Mutating a nanobody against a Bradyrhizobium DUF6894 protein

The target is a DUF6894 domain-containing protein from Bradyrhizobium, and the sequence used here may be a single domain of it.

Target sequence: MPRYYFHYRDGSSIFEDVVGEVFADASLAIQHATKIARELVRGGEPTNAAIVVVEGGQHLFEVPLGEQGD

The binder is a nanobody (VHH) of 121 residues.

Starting nanobody sequence: QVQLQESGGGLVQAGGSLRLSCTYSGQTRGVAAVGWFRQAPGKERETVATIEIYRGRTQYADAVKGRFTISRDNAKDTVYLEMNSLKPEDTAVYYCASRSIFRASPEFDNWGQGTQVTVSS

Predicted complex (target, then binder):
Amino acid sequence: MPRYYFHYRDGSSIFEDVVGEVFADASLAIQHATKIARELVRGGEPTNAAIVVVEGGQHLFEVPLGEQGD
Amino acid sequence: QVQLQESGGGLVQAGGSLRLSCTYSGQTRGVAAVGWFRQAPGKERETVATIEIYRGRTQYADAVKGRFTISRDNAKDTVYLEMNSLKPEDTAVYYCASRSIFRASPEFDNWGQGTQVTVSS
């Protein structure tokens, strides 16, 4: 199963996930990124930040915090 | 990476109180939960209490319910364990640990050095 990485982007700054997490497919990884984003919104992180989903060195998807209604 | 530092341990008589502090630093945005764990000599490490950093939900081991309170101060990146009505069986090394928001597993994967709590009879 592929390993996906969930980096936190805040403007031009990236806080890297150096461990990653294994999921059966990208759809599950995106669900996980959405959960991370929602928790960060609850913690007061800026809405212009995002979780960047990476697999095999490729940027697959970006989950913006601003689209995570609570 | 996140660094954890425990403080507040010591020697106290039975029935007494202590307050432990766990300060986390580094990539603190990635801390989803902090827990206190303890290990007495010759025993396995056990969960004492946990707190979710963003939601504030707490959990306690049965042996400490009503006596211990876990709390957070997110402005200071600090989690506290207030220990009251201490008993000799509470004697252990107490560890602070964190769980990453980026992990699907509930496992606490980042650990402090530990602080000794000794409760004399």

Residues are numbered sequentially along each chain, not by an antibody scheme. The site on the target spans a helical face (including His32, Ile36, Glu39, Leu40, Arg42 and Gly43), strand residues such as Phe6, Tyr8 and Phe15, and loop residues such as Asp17, Glu21 and Glu45. All structures and binding effects described here come from computation, not experiment. Each round mutates the best design so far, and its mutations carry forward only where stated.

1. Y54W replaces Tyr54 in the nanobody's CDR2, which lies against target Glu39 and Gly43. Per the model, the mutation probably impairs recognition of the target. The variant has no reliable pose, so its contacts are unknown, but the larger indole ring may be hard to accommodate beside the helix.

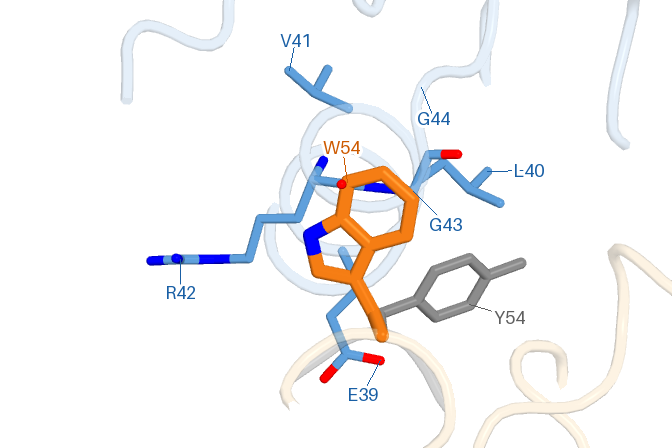
Y54W laid onto the earlier design's pose near target Glu39, Arg42 and Gly43, with the old side chain gray, the new one orange and target residues blue. Each close-up shows one of several predicted models, with close polar atoms joined by dashes; the text counts only contacts that most of the models share.

2. A32S, R55H and A104G are made together. Nanobody Ala32 grazes target Glu39, Arg55 rests against target Arg42 despite their like charges, and Ala104 forms a backbone hydrogen bond with target Glu21. Computationally, this binder compares unfavorably with the best design so far. No dependable pose emerges, and the loss cannot be traced to any one mutation.

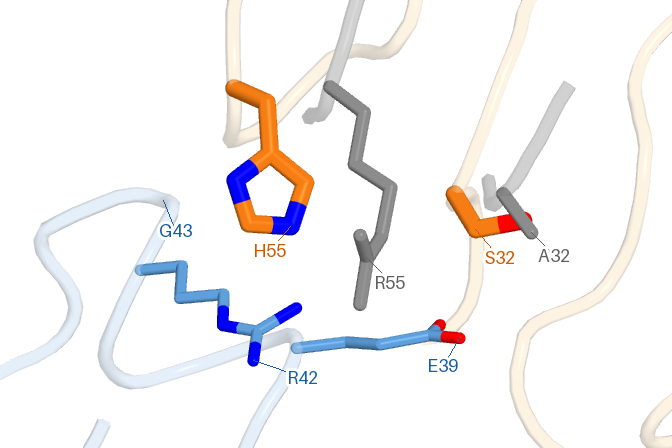
R55H and A32S, with target Glu39, Arg42 and Gly43.

3. I101L changes a CDR3 residue that packs against target Ile36, Glu39 and Leu40. Relative to the best design so far, it seems in the model to favor complex formation, and it is kept. Leu101 has the same neighbors, while nanobody Arg55 gains a salt bridge to target Glu39 and Phe102 reaches target Ile51. Leucine branches farther from the backbone than isoleucine, which may seat the loop better on the helix.

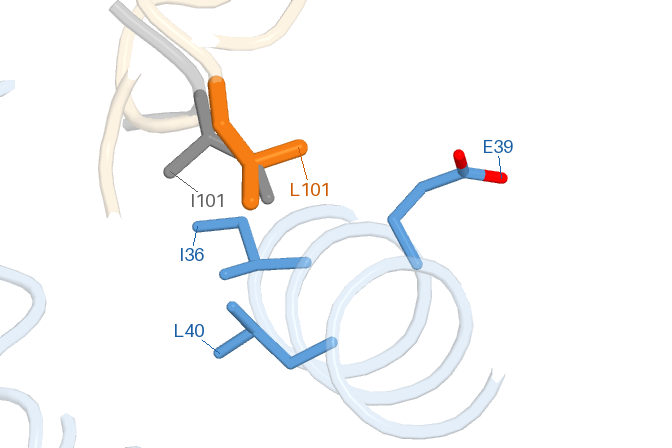
I101L, with target Ile36, Glu39 and Leu40.

4. R29D reverses a charge in CDR1, where Arg29 packs against target Tyr8 and Glu45 and forms salt bridges with Asp10 and Glu45. This binder is predicted to bind much more weakly than the best design so far. It cannot be placed with confidence. An aspartate here would face two target carboxylates, making repulsion a likely cause.

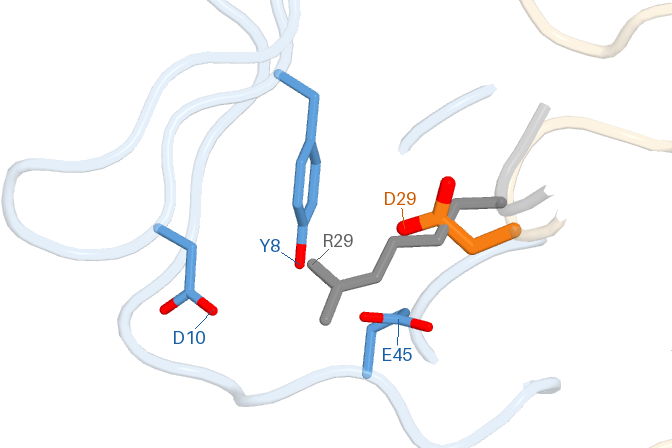
R29D laid onto the earlier design's pose, with target Tyr8, Asp10 and Glu45.

5. Y54T replaces the CDR2 tyrosine, which now leans on target Gly43. Per the model, it probably enhances recognition of the target, and it carries forward. Thr54 packs against target Arg42, although nanobody Arg29 loses its salt bridge to target Asp10. Together with the tryptophan result, this suggests that a compact polar side chain suits the position better than a large aromatic one.

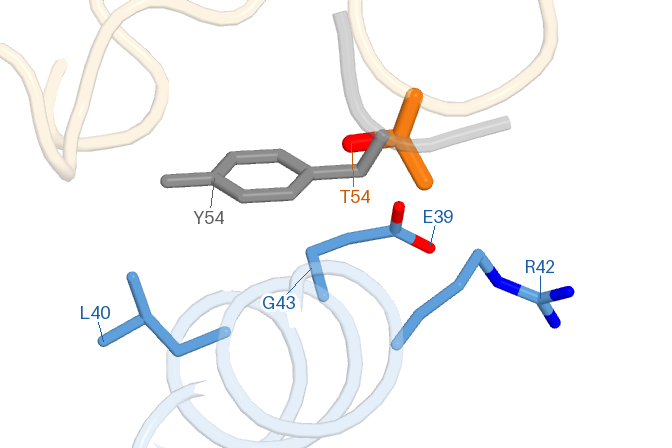
Y54T, with target Glu39, Leu40, Arg42 and Gly43.

6. A104I enlarges a CDR3 residue that touches target Glu21. Computationally, this binder performs comparably to the best design so far, and alanine stays. Ile104 packs against target Glu21 and Phe23 and makes a backbone hydrogen bond with Glu21. There is evidently room for a larger side chain, but extra contacts need not bring a net gain.

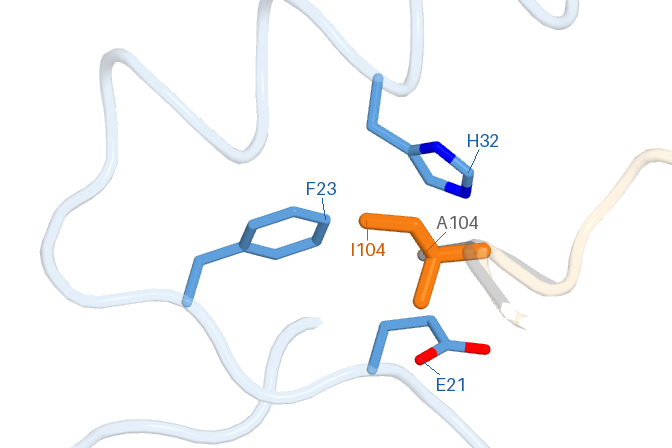
A104I, with target Glu21, Phe23 and His32.

7. Q27K, L101I and A104P are combined. Nanobody Gln27 brushes target Phe15 and Glu16, Leu101 sits on target Ile36, Glu39 and Leu40, and Ala104 touches target Glu21. Relative to the best design so far, the set is predicted to strongly disfavor complex formation. No trustworthy pose is found. Undoing round 3 may contribute, as may proline's restriction of the CDR3 backbone, but the effects cannot be separated.

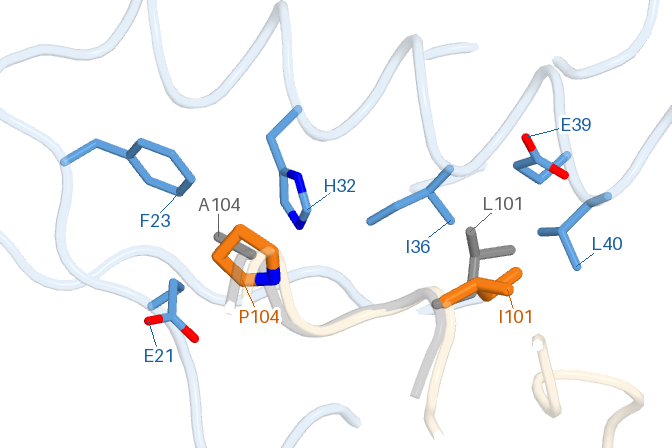
L101I and A104P, with target Glu21, Phe23, His32, Ile36, Glu39 and Leu40.

8. R103N replaces a CDR3 arginine that forms salt bridges with target Asp17 and Glu21 and lies along Val19, Gly20 and Glu21. Predicted binding is far weaker than for the best design so far. The variant lacks a well-defined pose. Short, neutral asparagine presumably has neither the reach nor the charge to engage this acidic loop.

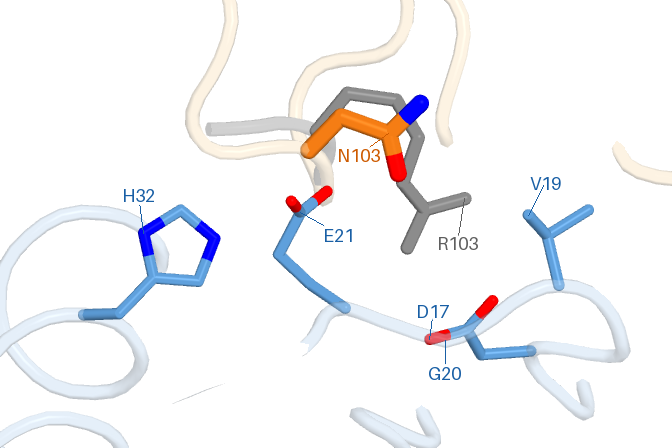
R103N, with target Asp17, Val19, Gly20, Glu21 and His32.

9. Q27R, R29L and T54H are made together. Nanobody Gln27 skims target Phe15 and Glu16, Arg29 packs against target Tyr8, Phe15 and Glu45 with a salt bridge to the last, and Thr54 touches target Arg42. Per the model, the combination probably enhances recognition, and all three are kept. Arg27 packs against target Phe15 and hydrogen-bonds to the Glu16 backbone. Leu29 retains the old packing partners and adds target Leu40, while His54 spans target Glu39, Arg42 and Gly43. Nanobody Phe102 loses target Ile51. Broader packing may outweigh the lost salt bridge, although no single mutation can be credited.

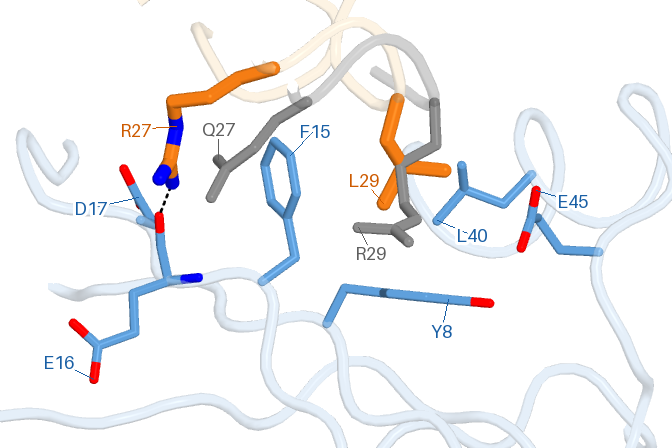
R29L and Q27R, with target Tyr8, Phe15, Glu16, Asp17, Leu40 and Glu45.

10. R99D reverses the charge of a CDR3 residue with no persistent target contact. Computationally, this binder compares unfavorably with the best design so far. Asp99 has no lasting contact either, so direct interactions do not explain the result. Longer-range repulsion from the acidic target or a change in loop shape is possible.

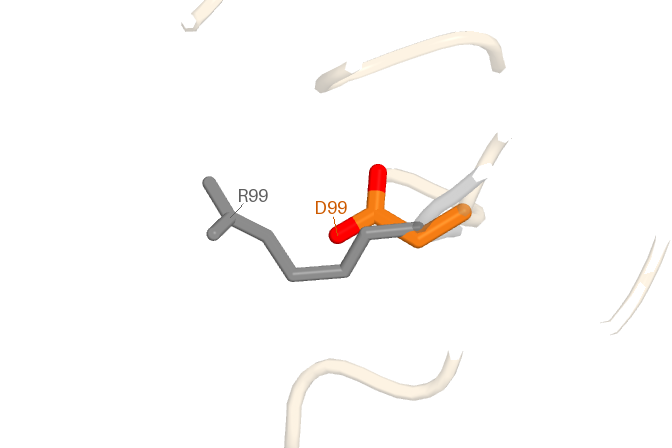
R99D, with no target residue close enough to be drawn.

11. L101I is made alone, at the leucine resting on target Ile36, Glu39 and Leu40. Relative to the best design so far, it seems in the model to disfavor complex formation. Isoleucine meets the same residues. This agrees with round 3 and points to side-chain shape, since the two isomers are similarly hydrophobic.

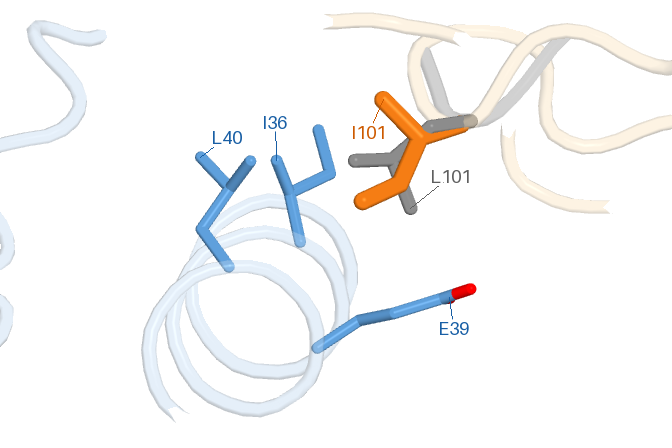
L101I, with target Ile36, Glu39 and Leu40.

12. F102M changes the CDR3 residue that packs against target Phe6, Phe15 and Ile36 and makes a backbone hydrogen bond with target His32. This binder is expected to bind much more weakly than the best design so far. Met102 keeps the hydrogen bond, Phe15 and Ile36 but loses Phe6, and nanobody Arg103 no longer packs against target Glu21. A flexible chain probably fills this aromatic pocket less well than a flat, rigid ring.

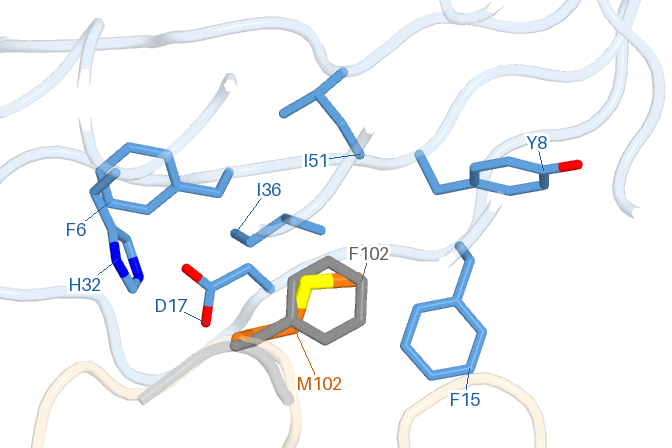
F102M, with target Phe6, Tyr8, Phe15, Asp17, His32, Ile36 and Ile51.

13. R103H replaces the arginine that pairs with target Asp17 and Glu21 and packs against Val19 and Glu21. Per the model, it probably impairs recognition severely. His103 retains only the Val19 contact. Histidine is shorter and mostly uncharged at neutral pH, so, like asparagine, it suggests that this position needs a long, positive side chain.

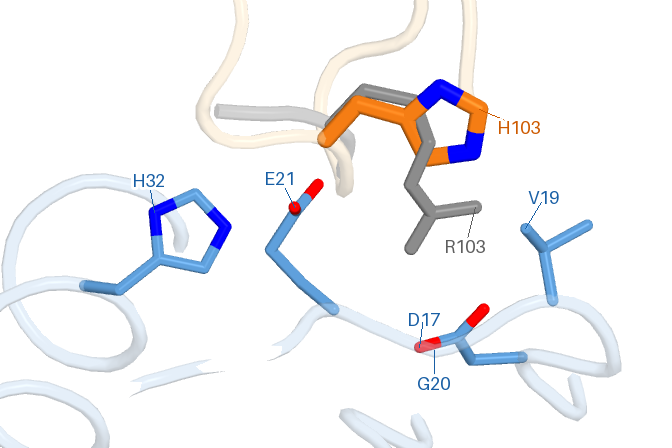
R103H, with target Asp17, Val19, Gly20, Glu21 and His32.

14. R27Q, H54F and P106R are combined. Nanobody Arg27 contacts target Phe15 and the Glu16 backbone, His54 lies on target Glu39, Arg42 and Gly43, and Pro106 has no regular partner. Computationally, this binder compares unfavorably with the best design so far. Gln27 keeps Phe15 but loses the hydrogen bond, Phe54 has the same neighbors as histidine, and Arg106 makes no stable contact. Nanobody Arg103 gains packing against target Gly20. Reduced polar interaction at positions 27 and 54 may be responsible, though neither is isolated here.

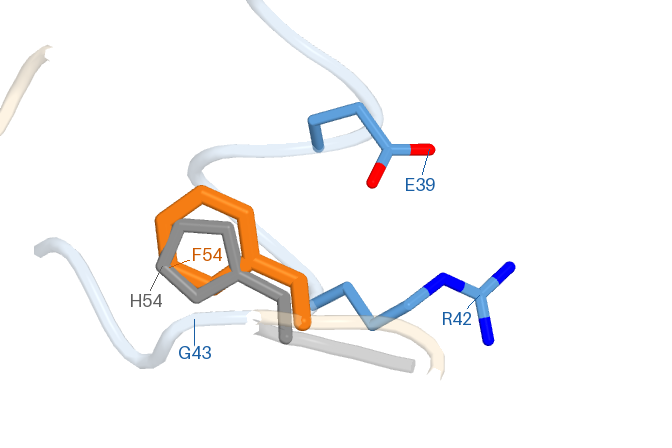
H54F, with target Glu39, Arg42 and Gly43.

15. G30A adds a methyl group in CDR1, where Gly30 only grazes target Phe15. Relative to the best design so far, it seems to leave modelled complex formation about unchanged, and it is not kept. Ala30 packs against Phe15, while nanobody Arg103 and Ala104 pick up target Gly20 and Phe23, respectively. These small additions apparently contribute little.

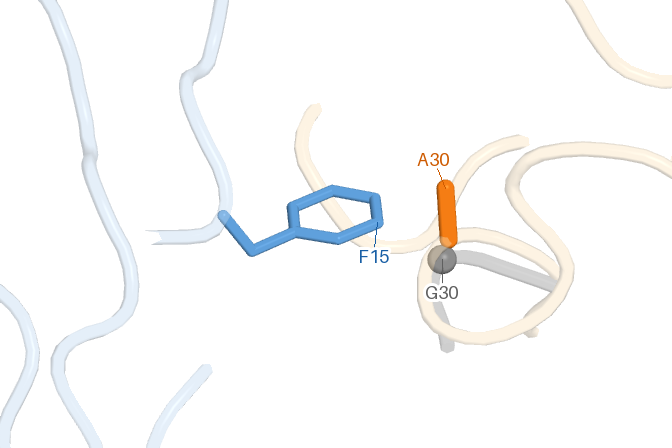
G30A, with target Phe15.

16. G30N puts a polar side chain at the same glycine beside target Phe15. This binder is predicted to bind more strongly than the best design so far, and the mutation is kept. Asn30 touches Phe15 just as lightly, so the contacts do not account for the gain. An effect on the shape of CDR1 is one possibility.

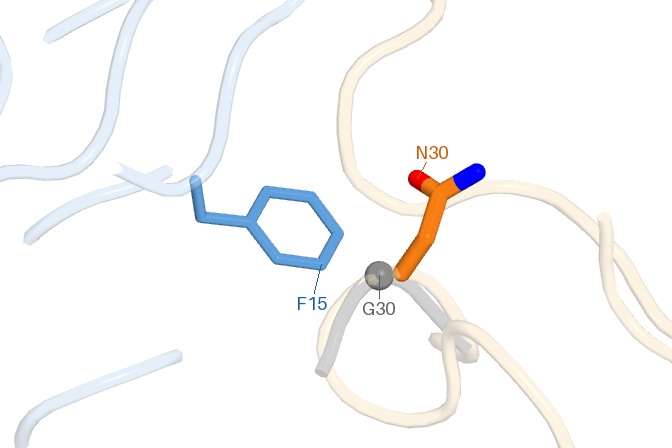
G30N, with target Phe15.

17. L29P, H54D and L101F alter all three CDRs. Nanobody Leu29 packs against target Tyr8, Phe15, Leu40 and Glu45, His54 against target Glu39, Arg42 and Gly43, and Leu101 against target Ile36, Glu39 and Leu40. Per the model, the set probably impairs recognition greatly. Pro29 keeps only Tyr8 and Glu45, Asp54 just brushes Arg42 and Gly43, and Phe101 retains only Glu39. Nanobody Arg27 trades its hydrogen bond to target Glu16 for a salt bridge to Asp10, and Ala104 gains a backbone hydrogen bond with target Glu21. Arg55 loses its salt bridge to target Glu39, and Phe102 loses target Phe15. The widespread loss of hydrophobic packing is a plausible cause, but cannot be pinned on one mutation.

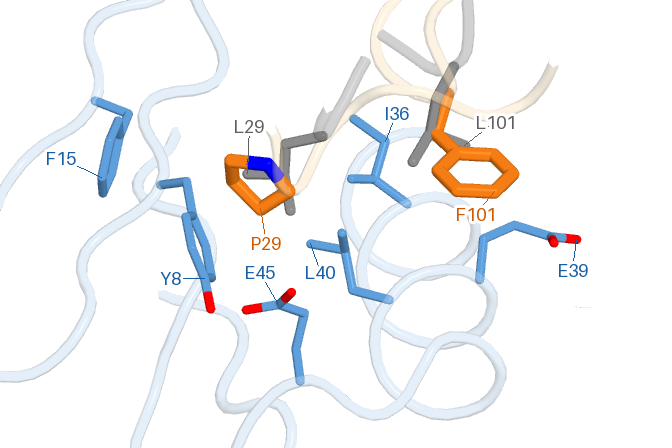
L29P and L101F, with target Tyr8, Phe15, Ile36, Glu39, Leu40 and Glu45.

18. R27L, H54L and F102K are made together. Nanobody Arg27 engages target Phe15 and Glu16, and His54 covers target Glu39, Arg42 and Gly43. Phe102 sits among target Phe6, Tyr8, Phe15 and Ile36, with its backbone bonded to His32. Computationally, this binder compares very unfavorably with the best design so far. No convincing pose is obtained. Burying lysine in a hydrophobic pocket would be costly, although the other mutations may also contribute.

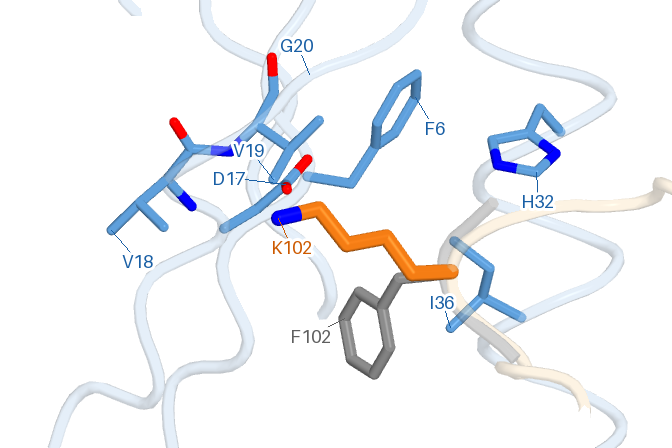
F102K laid onto the earlier design's pose, with target residues including Phe6, Asp17, His32 and Ile36.

19. H54F is made alone, at the histidine contacting target Glu39, Arg42 and Gly43. Relative to the best design so far, it is predicted to strongly disfavor complex formation. Phe54 keeps Arg42 and Gly43 but here loses Glu39. Given the tyrosine, tryptophan and threonine results, this charged patch seems to prefer a modestly sized polar side chain to a large, mostly hydrophobic ring.

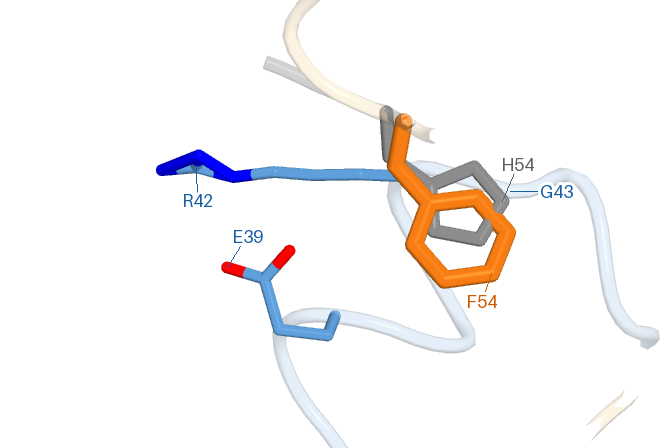
H54F, with target Glu39, Arg42 and Gly43.

The best design overall is that of round 16, which differs from the start by Q27R, R29L, G30N, Y54H and I101L. It is predicted to bind far better than the starting nanobody, and its interface is modelled with confidence.

Final nanobody sequence: QVQLQESGGGLVQAGGSLRLSCTYSGRTLNVAAVGWFRQAPGKERETVATIEIHRGRTQYADAVKGRFTISRDNAKDTVYLEMNSLKPEDTAVYYCASRSLFRASPEFDNWGQGTQVTVSS

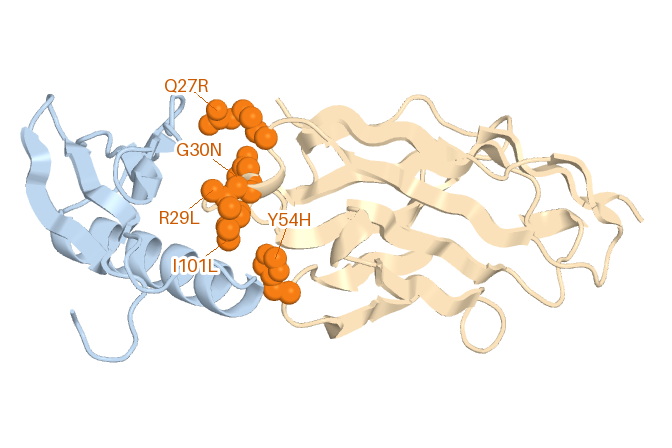
The whole final complex, with the target pale blue, the nanobody pale orange and the side chains that differ from the start as orange spheres.

The predictions favor a binder anchored by three consecutive CDR3 residues. Position 101 prefers leucine to isoleucine against target Ile36, Glu39 and Leu40. Position 102 wants phenylalanine in the pocket of target Phe6, Tyr8, Phe15 and Ile36, and position 103 wants arginine to bridge target Asp17 and Glu21.

Around this core, the predictions favor a compact polar residue at nanobody position 54, histidine in the best design, next to Arg55 and its salt bridge to target Glu39. In CDR1, Arg27 reaches the target's Glu16 backbone and Leu29 covers its Tyr8, Phe15 and Leu40, although their benefit appears only jointly with His54. Asn30 helps for reasons the contacts do not reveal, and position 104 accepts alanine or isoleucine. The changes to avoid are aspartate at 29 or 99, large aromatic rings at 54, and loss of the ring at 102 or the long positive side chain at 103.